# Substitutions in a minibinder against a halobacterial PD(D/E)XK endonuclease domain-containing protein

The target is a PD(D/E)XK endonuclease domain-containing protein from Halobacteria.

Target sequence: MTVRTNTKQTGDETECKIMCRLLEKGYTVSQPFGDNDKYDLILDTGTDLFRVQCKTGWQEDDGAVLRFKTASKTTRNGEVTVVDYGNSVDAFAVRCVETDTLYWVPAEQVGSKSTYLRLEGPEIDHPHVRLASAFHFDTALP

Starting binder sequence: SAEFRRRQVLRWLAALQRMIRLFKKGLQTKSFLKAGRDLAELMNEQLPKVNVTEDQRRRAKEVLAFIRKNFQ

This is the structural model for those sequences.
Amino acid sequence: MTVRTNTKQTGDETECKIMCRLLEKGYTVSQPFGDNDKYDLILDTGTDLFRVQCKTGWQEDDGAVLRFKTASKTTRNGEVTVVDYGNSVDAFAVRCVETDTLYWVPAEQVGSKSTYLRLEGPEIDHPHVRLASAFHFDTALP
Amino acid sequence: SAEFRRRQVLRWLAALQRMIRLFKKGLQTKSFLKAGRDLAELMNEQLPKVNVTEDQRRRAKEVLAFIRKNFQ
């Protein structure tokens, strides 16, 4: 599958997995019409609306951490800028591609460029590492 | 409420229709197919219990048949 898989398809899969899981849990999910570079979906709990960015994450350090990017690069008129998501979303819904596990990470808990969730062991040398089990969908969803 | 359950079924239908479009474009990983099967099972269980239009029921049954045949 690696030859036929591209970044857009991986992102589409991640978004679909998140959407399916939220729907299975009884939430209403709304998706913005048209271009929106700020968030991917709205999670509706019946009482609150949350702006959500869906992210694909990968394991690093031999499976000790899950990493996902919390800033993006944008090219406009031939110039690259880095856009911080922290002011435009309420949370990140993150899929660990290796385990297919989903995490809900409130925006105030993320790092500026990347965020790391600790999957195991204290041998992690990343300043913003947080314990992943605290963010599992089953534990952390609003 | 009966209206909430009806709306949930229609939301599942819309989600599955999008997944079929992605499937036809080549997204066929094991994880994706399982997600589709799981959501389809939920819809299949609830569809006879909700009051939807004849057209909506027909579309839902077509989607379930596609998932059963192709999302293996």
């Amino acid at each position: 599958m690696t030859v036929r898989t591209n970044t857009k398809q991986t992102g589409d899969e991640t978004e679909c997995k998140i959407m399916c899981r939220l729907l299975e849990k009884g939430y209403t999910v709304s998706q913005p019409f048209g271009d929106n570079d700020k968030y991917d979906l709205i999670l509706d709990t019946g009482t609150d609306l949350f702006r959500v960015q869906c992210k694909t994450g990968w394991q690093e350090d031999d499976g000790a951490v899950l990493r996902f990017k919390t800033a993006s690069k944008t090219t406009r008129n031939g110039e690259v800028t880095v856009v911080d998501y922290g002011n435009s979303v309420d949370a990140f819904a993150v899929r660990c591609v290796e385990t297919d596990t989903l995490y809900w990470v409130p925006a105030e808990q993320v790092g500026s460029k990347s965020t790391y969730l600790r999957l195991e062991g204290p041998e992690i040398d990343h300043p913003h590492v947080r314990l992943a089990s605290a963010f599992h969908f089953d534990t952390a969803l609003p | 409420s009966a209206e909430f359950r009806r709306r949930q079924v229609l939301r599942w239908l819309a989600a599955l229709q999008r997944m079929i479009r992605l499937f036809k474009k080549g997204l066929q990983t094991k994880s994706f197919l399982k997600a589709g099967r799981d959501l389809a099972e939920l819809m299949n269980e609830q569809l006879p219990k909700v009051n939807v239009t004849e057209d909506q029921r027909r579309r839902a049954k077509e989607v379930l048949a596609f998932i059963r045949k192709n999302f293996q």

All structures and effects are computed rather than measured, with each outcome drawn from a comparison of predicted interfaces.

## 1. Gln28 to Leu

Changing binder Gln28 to Leu is predicted to reduce affinity sharply relative to the starting design. This loop glutamine only grazes target Met1, yet the leucine variant cannot be placed reliably on the target. So slight a contact does not explain the loss.

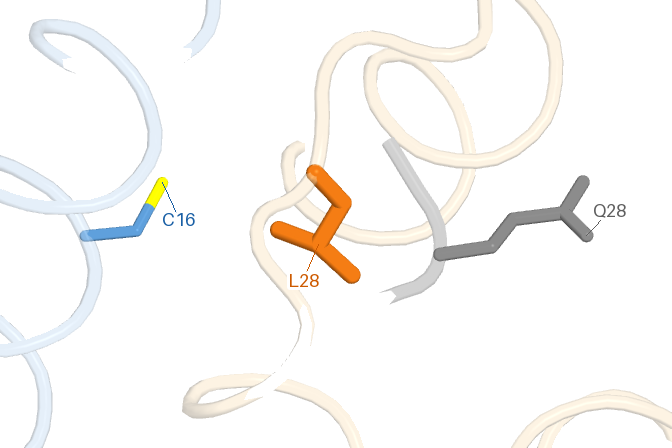
Gln28 to Leu, overlaid on the earlier pose near target Cys16, with the old side chain gray, the new one orange and the target blue. Here and below, any dashes link polar atoms that lie close in one sampled model; the discussion ignores those that don't recur across predictions.

## 2. Leu27 to Tyr

The predicted effect of binder Leu27 to Tyr on binding is strongly negative. The loop leucine rests against target Gln9 and Glu13, whereas tyrosine yields no dependable complex. Its larger, rigid ring may fit poorly against this stretch of target helix.

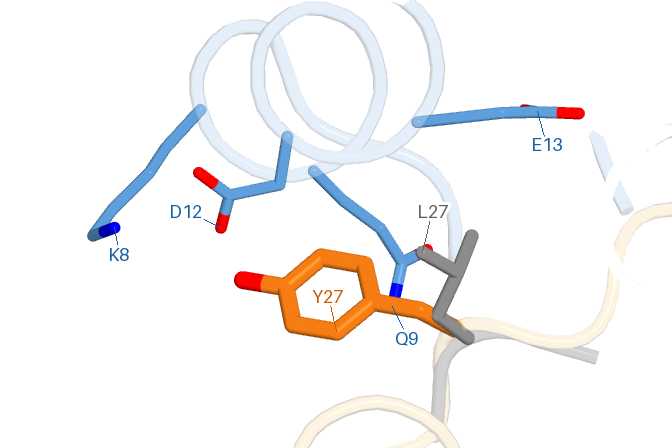
Leu27 to Tyr, overlaid on the earlier pose, with target Lys8, Gln9, Asp12 and Glu13.

## 3. Phe32 to Val and Ala35 to Gly

Modelled binding deteriorates greatly after binder Phe32 to Val and Ala35 to Gly. In the binder's second helix, Phe32 lies against target Glu13 and Cys16, and Ala35 against target Cys20; the variant has no well-defined placement. Both substitutions remove nonpolar surface and may weaken the helix, but their effects cannot be separated.

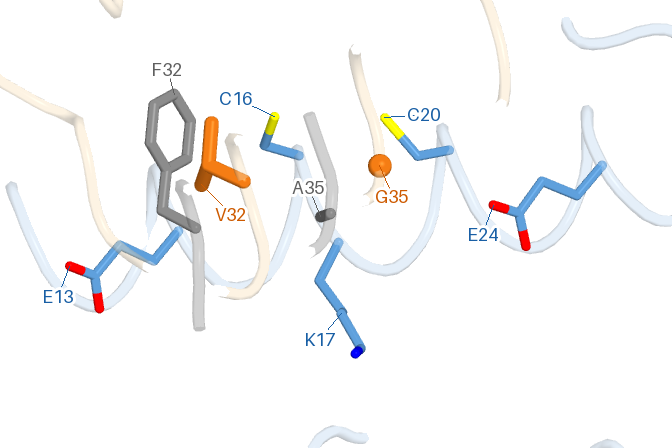
Phe32 to Val and Ala35 to Gly, with target Glu13, Cys16, Lys17, Cys20 and Glu24.

## 4. Leu27 to Thr

The variant with binder Leu27 changed to Thr shows a large loss of predicted affinity. Leucine's contacts with target Gln9 and Glu13 give way to an uncertain binding arrangement. Threonine is shorter, more polar and branched close to the backbone, so it probably cannot cover the same surface.

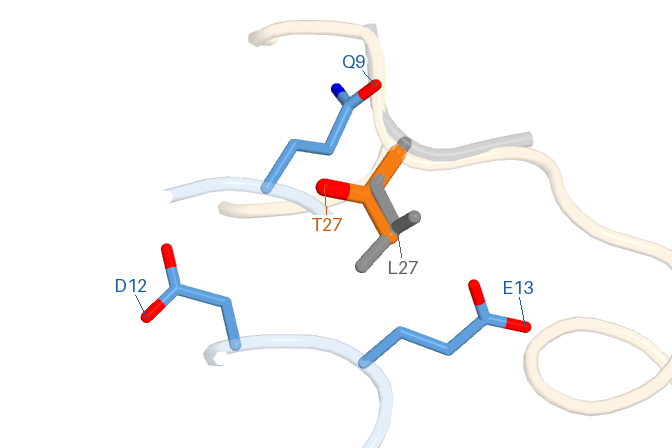
Leu27 to Thr, overlaid on the earlier pose, with target Gln9, Asp12 and Glu13.

## 5. Ala35 to Ile

Incorporating Ala35 to Ile in the binder is expected to lower affinity steeply. Alanine's methyl group meets target Cys20, while isoleucine leaves the binder without a reliable position. A branched side chain may be hard to accommodate where the helices approach closely. The starting design remains the best so far.

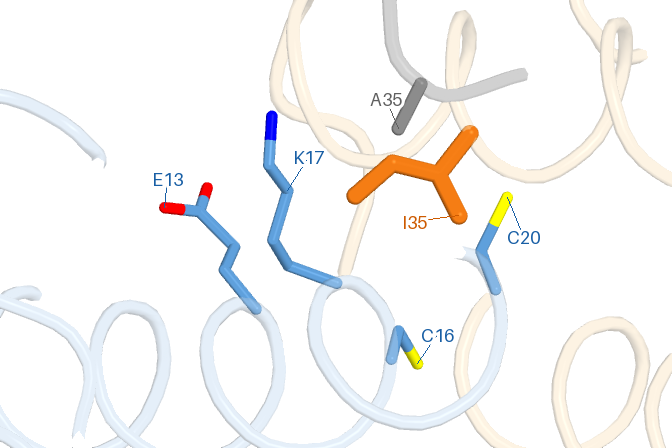
Ala35 to Ile, with target Glu13, Cys16, Lys17 and Cys20.

## 6. Arg11 to Ala

The computed effect of binder Arg11 to Ala on binding is strongly positive. Arginine, in the first helix, lies against Thr28 on a target strand, whereas alanine only brushes target Leu23. That contact hardly accounts for the gain, which may instead come from removing a long, charged side chain that is costly to confine. This becomes the best design so far.

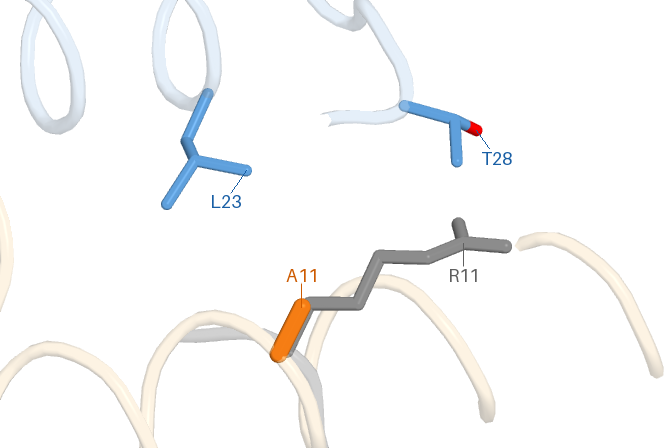
Arg11 to Ala, with target Leu23 and Thr28.

## 7. Ala15 to Val

Predicted binding improves after binder Ala15 to Val. Alanine in the first helix contacts target Met19; valine engages target Leu23, and binder Arg18 now settles against target Met19. The added methyl groups plausibly fill out this hydrophobic patch. Val15 is carried forward with Ala11 in the best design so far.

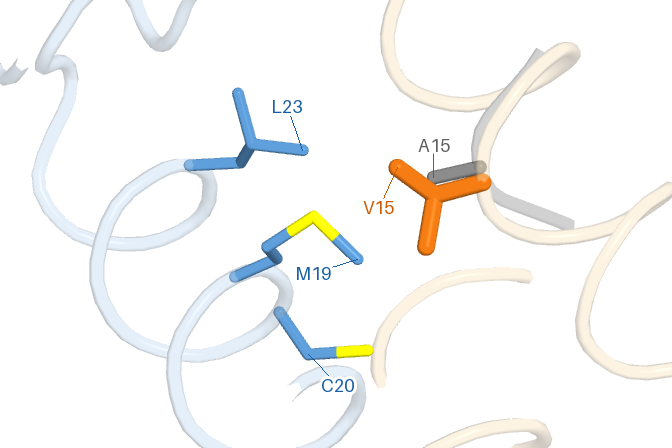
Ala15 to Val, with target Met19, Cys20 and Leu23.

## 8. Met19 to Gln

Binder Met19 to Gln gives a large loss of predicted affinity. From the first helix, methionine spans target Cys16 and Cys20, but glutamine retains only Cys16. The hydrogen bond from binder Ser31 to target Lys17 also disappears. Although similar in length, a polar amide appears to suit this nonpolar surface less well than a thioether.

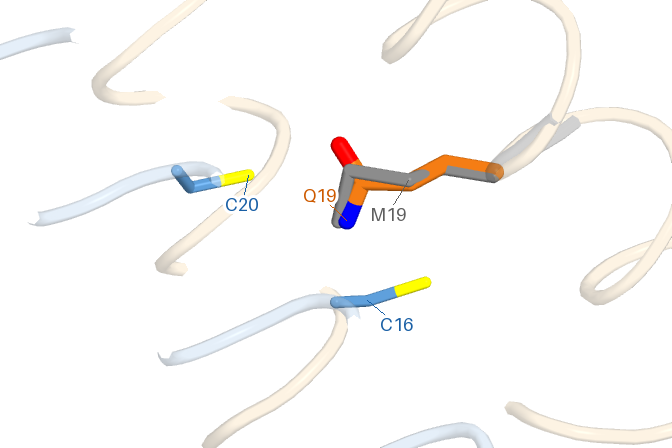
Binder Met19 to Gln, with target Cys16 and Cys20.

## 9. Leu27 to Phe

Changing binder Leu27 to Phe is predicted to weaken binding greatly. Like leucine, phenylalanine contacts target Gln9 and Glu13. Elsewhere, binder Phe4 gains target Tyr27, Thr28 and Asp44, but binder Arg18 and Thr29 lose their packing against target Met19 and Glu13, respectively, and binder Ser31 loses its hydrogen bond to target Asp100. The ring may fit only at the expense of neighboring interactions.

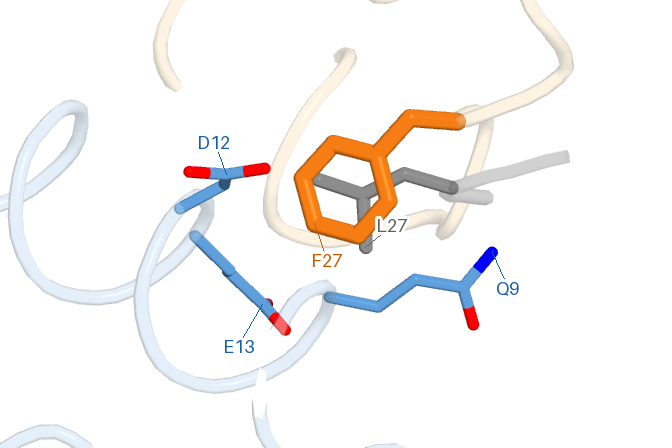
Leu27 to Phe, with target Gln9, Asp12 and Glu13.

## 10. Ala35 to Trp

The modelled effect of binder Ala35 to Trp on binding is negative. In the best design so far, alanine only skims target Lys17, Cys20 and Glu24. Tryptophan presses against target Cys16, Lys17 and Cys20, and the binder shifts.

Binder Ala11 now meets target Leu23, and binder Trp12 contacts and hydrogen-bonds to target Glu24. However, binder Trp12 and Val15 leave target Leu23, and binder Met19 leaves target Cys16. The new contacts apparently do not repay the displaced hydrophobic packing.

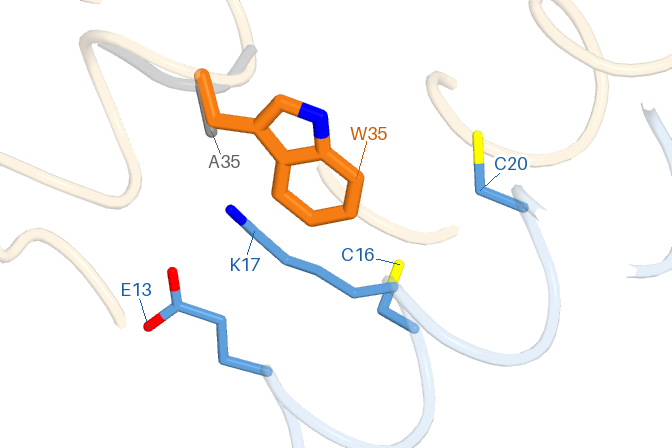
Ala35 to Trp, with the old binder overlaid on the new pose beside target Glu13, Cys16, Lys17 and Cys20.

## 11. Ala11 to Glu and Phe32 to Arg

Computed binding deteriorates severely after binder Ala11 to Glu and Phe32 to Arg. Beforehand, alanine lightly touches target Leu23 and phenylalanine covers target Glu13 and Cys16; afterward, no trustworthy complex emerges. Both substitutions bring charge to nonpolar contacts, and either could be responsible.

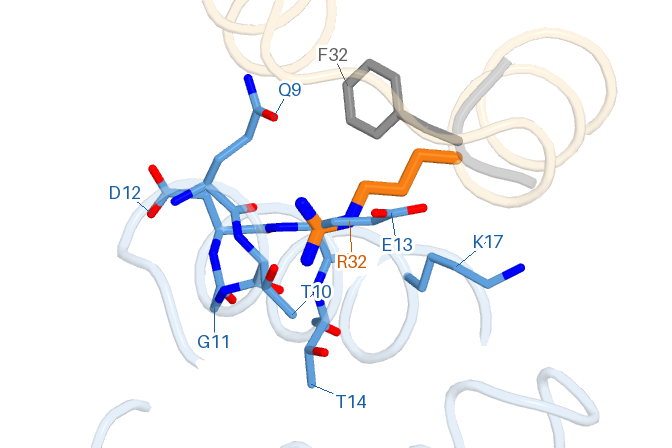
Phe32 to Arg, overlaid on the earlier pose, with target Gln9 through Thr14 and Lys17.

## 12. Lys25 to Gly

Binder Lys25 to Gly leaves predicted affinity about level with the best design so far. Neither residue, at the end of the first helix, makes a persistent contact with the target, which probably explains the tolerance. The substitution is not retained.

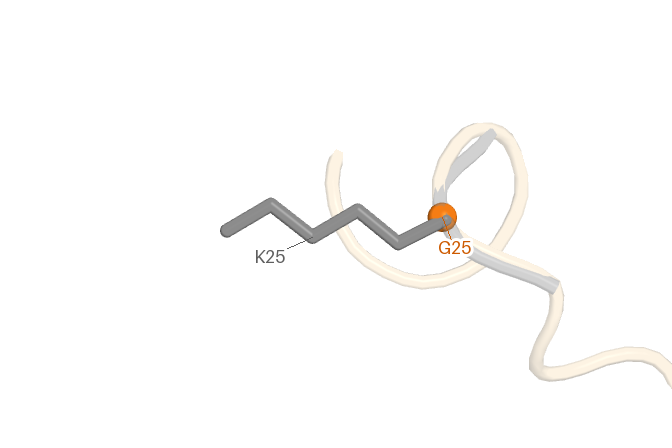
Lys25 to Gly, with no target residue close enough to be drawn.

## 13. Arg18 to Lys

Incorporating Arg18 to Lys in the binder's first helix is expected to leave affinity essentially unaltered. Arginine forms salt bridges with target Asp12 and Glu15 and lies along target Cys16 and Met19. Lysine keeps all but the Asp12 bridge, suggesting that this interaction is dispensable. Arg18 stays in place.

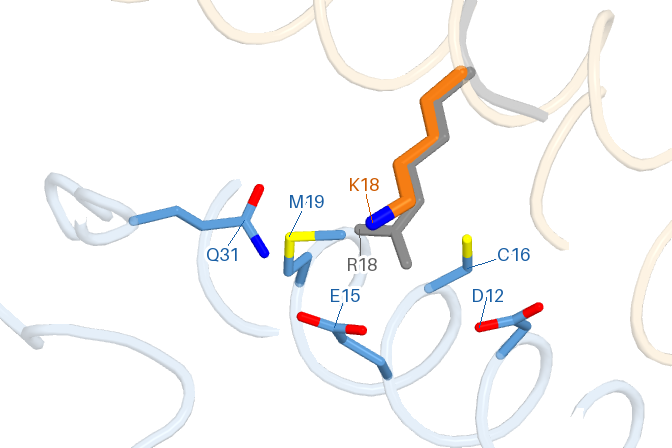
Arg18 to Lys, with target Asp12, Glu15, Cys16, Met19 and Gln31.

## 14. Leu27 to Lys

Binder Leu27 to Lys has a strongly negative effect on predicted binding. Lysine keeps leucine's contact with target Glu13 and adds a salt bridge to it, but gives up target Gln9. Binder Arg18 and Thr29 lose their packing against target Met19 and Glu13, respectively, while binder Phe4 gains target Thr28, Thr45 and Gly46. Complementary charge seems a poor replacement for leucine's fit.

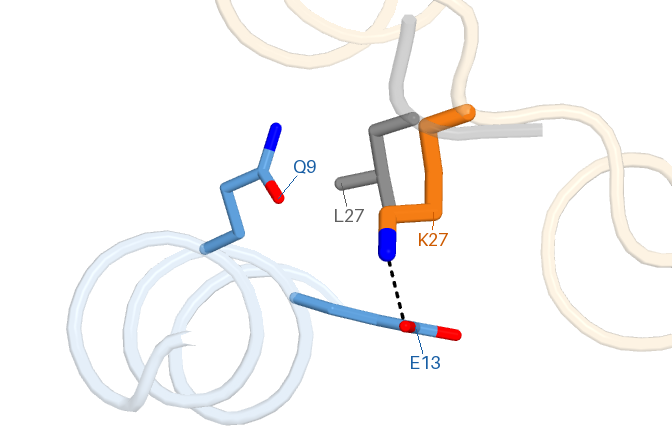
Leu27 to Lys, with target Gln9 and Glu13.

## 15. Gln8 to Ser and Leu27 to His

Modelled binding worsens greatly after binder Gln8 to Ser and Leu27 to His. Glutamine in the first helix just reaches target Gly26, whereas serine has no lasting contact. Histidine preserves leucine's contacts with target Gln9 and Glu13, so the contacts leave the loss unexplained. The other Leu27 variants cast suspicion on histidine, though this design does not isolate it.

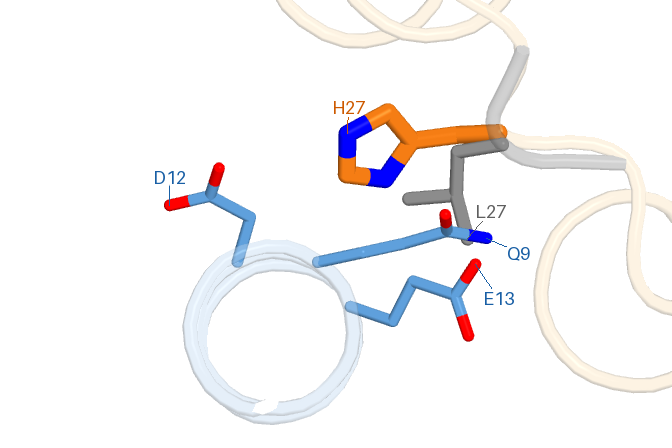
Leu27 to His, with target Gln9, Asp12 and Glu13.

## 16. Leu39 to Arg

The variant with binder Leu39 changed to Arg shows a steep loss of predicted affinity. Leucine in the second helix sits against target Cys20, and with arginine the binding arrangement becomes uncertain. A likely cause is the cost of burying a charged group at a hydrophobic contact.

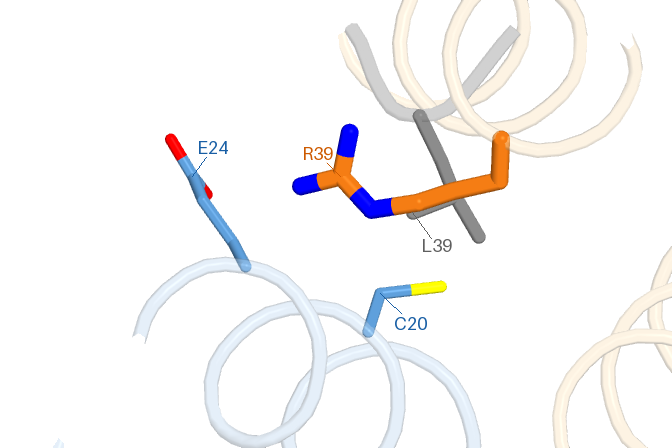
Leu39 to Arg, with target Cys20 and Glu24.

## 17. Arg18 to Tyr

Changing binder Arg18 to Tyr is predicted to make little difference to affinity. Tyrosine gives up the salt bridges to target Asp12 and Glu15 but still covers target Cys16 and Met19, while binder Phe4 gains target Tyr27, Thr28 and Thr45. Packing may matter more than charge here, or the Phe4 contacts may compensate. Tyrosine is not carried forward.

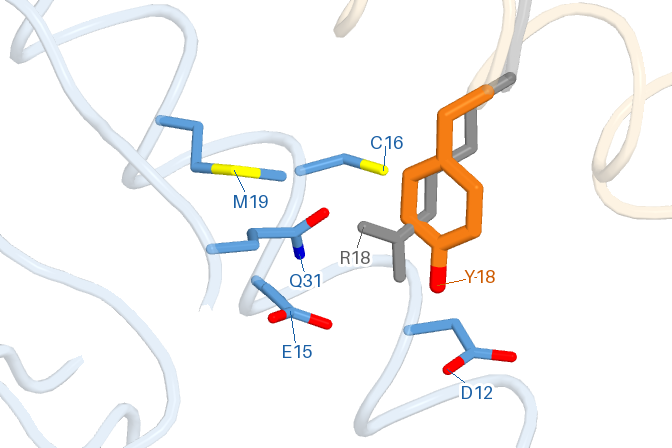
Arg18 to Tyr, with target Asp12, Glu15, Cys16, Met19 and Gln31.

## 18. Trp12 to Met and Phe32 to Tyr

The joint effect of binder Trp12 to Met and Phe32 to Tyr on predicted binding is positive. Methionine keeps tryptophan's contact with target Leu23, and tyrosine keeps phenylalanine's with target Glu13 and Cys16. Binder Phe4 gains target Tyr27, Thr28 and Asp44, while binder Arg18 and Thr29 lose their packing against target Met19 and Glu13, respectively.

Similar changes elsewhere accompany the unfavorable Leu27 to Phe, so they do not by themselves explain the gain. Neither substitution can be credited alone, and both are kept.

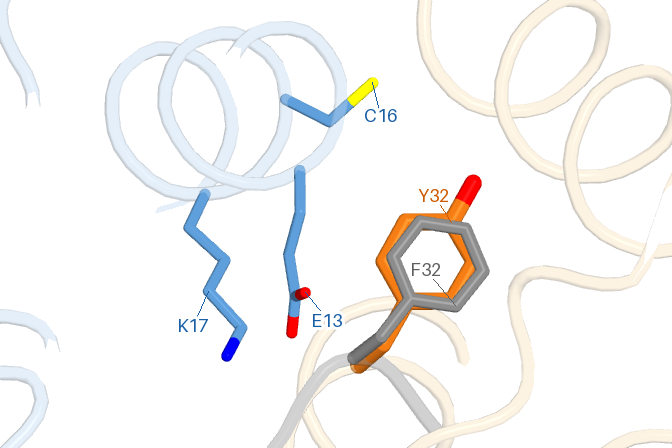
Phe32 to Tyr, with target Glu13, Cys16 and Lys17.

## The final design and what the target favors

Design 18 is the best overall, with far better predicted binding than the start. It combines Arg11 to Ala, Trp12 to Met, Ala15 to Val and Phe32 to Tyr, and its interface is modelled with confidence.

Final binder sequence: SAEFRRRQVLAMLAVLQRMIRLFKKGLQTKSYLKAGRDLAELMNEQLPKVNVTEDQRRRAKEVLAFIRKNFQ

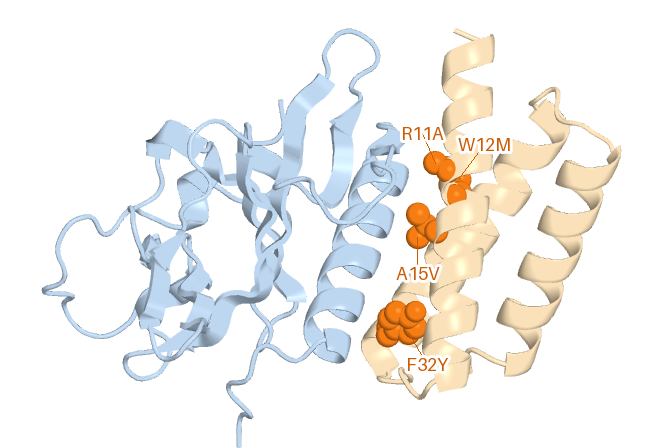
The final complex, with the target pale blue, the binder pale orange and the side chains that differ from the start as orange spheres.

The predictions favor a nonpolar binder face over target Cys16, Met19, Cys20 and Leu23. Binder Met12, Val15, Met19 and Leu39 supply it, alongside an aromatic ring at position 32, with alanine preferred at positions 11 and 35. In the binder loop, Leu27 suits target Gln9 and Glu13 better than any aromatic, polar or charged replacement tried.

Polar contacts surround this core. Binder Thr29 hydrogen-bonds to target Glu13, and binder Ser31 to target Lys17 and Asp100. At the other end, binder Arg7 pairs with target Asp44 and binder Gln8 bonds to the backbone of target Gly26 and Tyr27, beside the patch covered by binder Phe4. None of these positions is tested alone. Binder position 18 accepts arginine, lysine or tyrosine, each reaching target Cys16, and position 25 tolerates glycine.

The predictions argue against replacing binder Leu27, placing leucine at position 28, enlarging Ala35, or putting polar or charged groups at binder positions 19 and 39. They also favor preserving the core packing over adding a salt bridge or a large ring that disturbs it.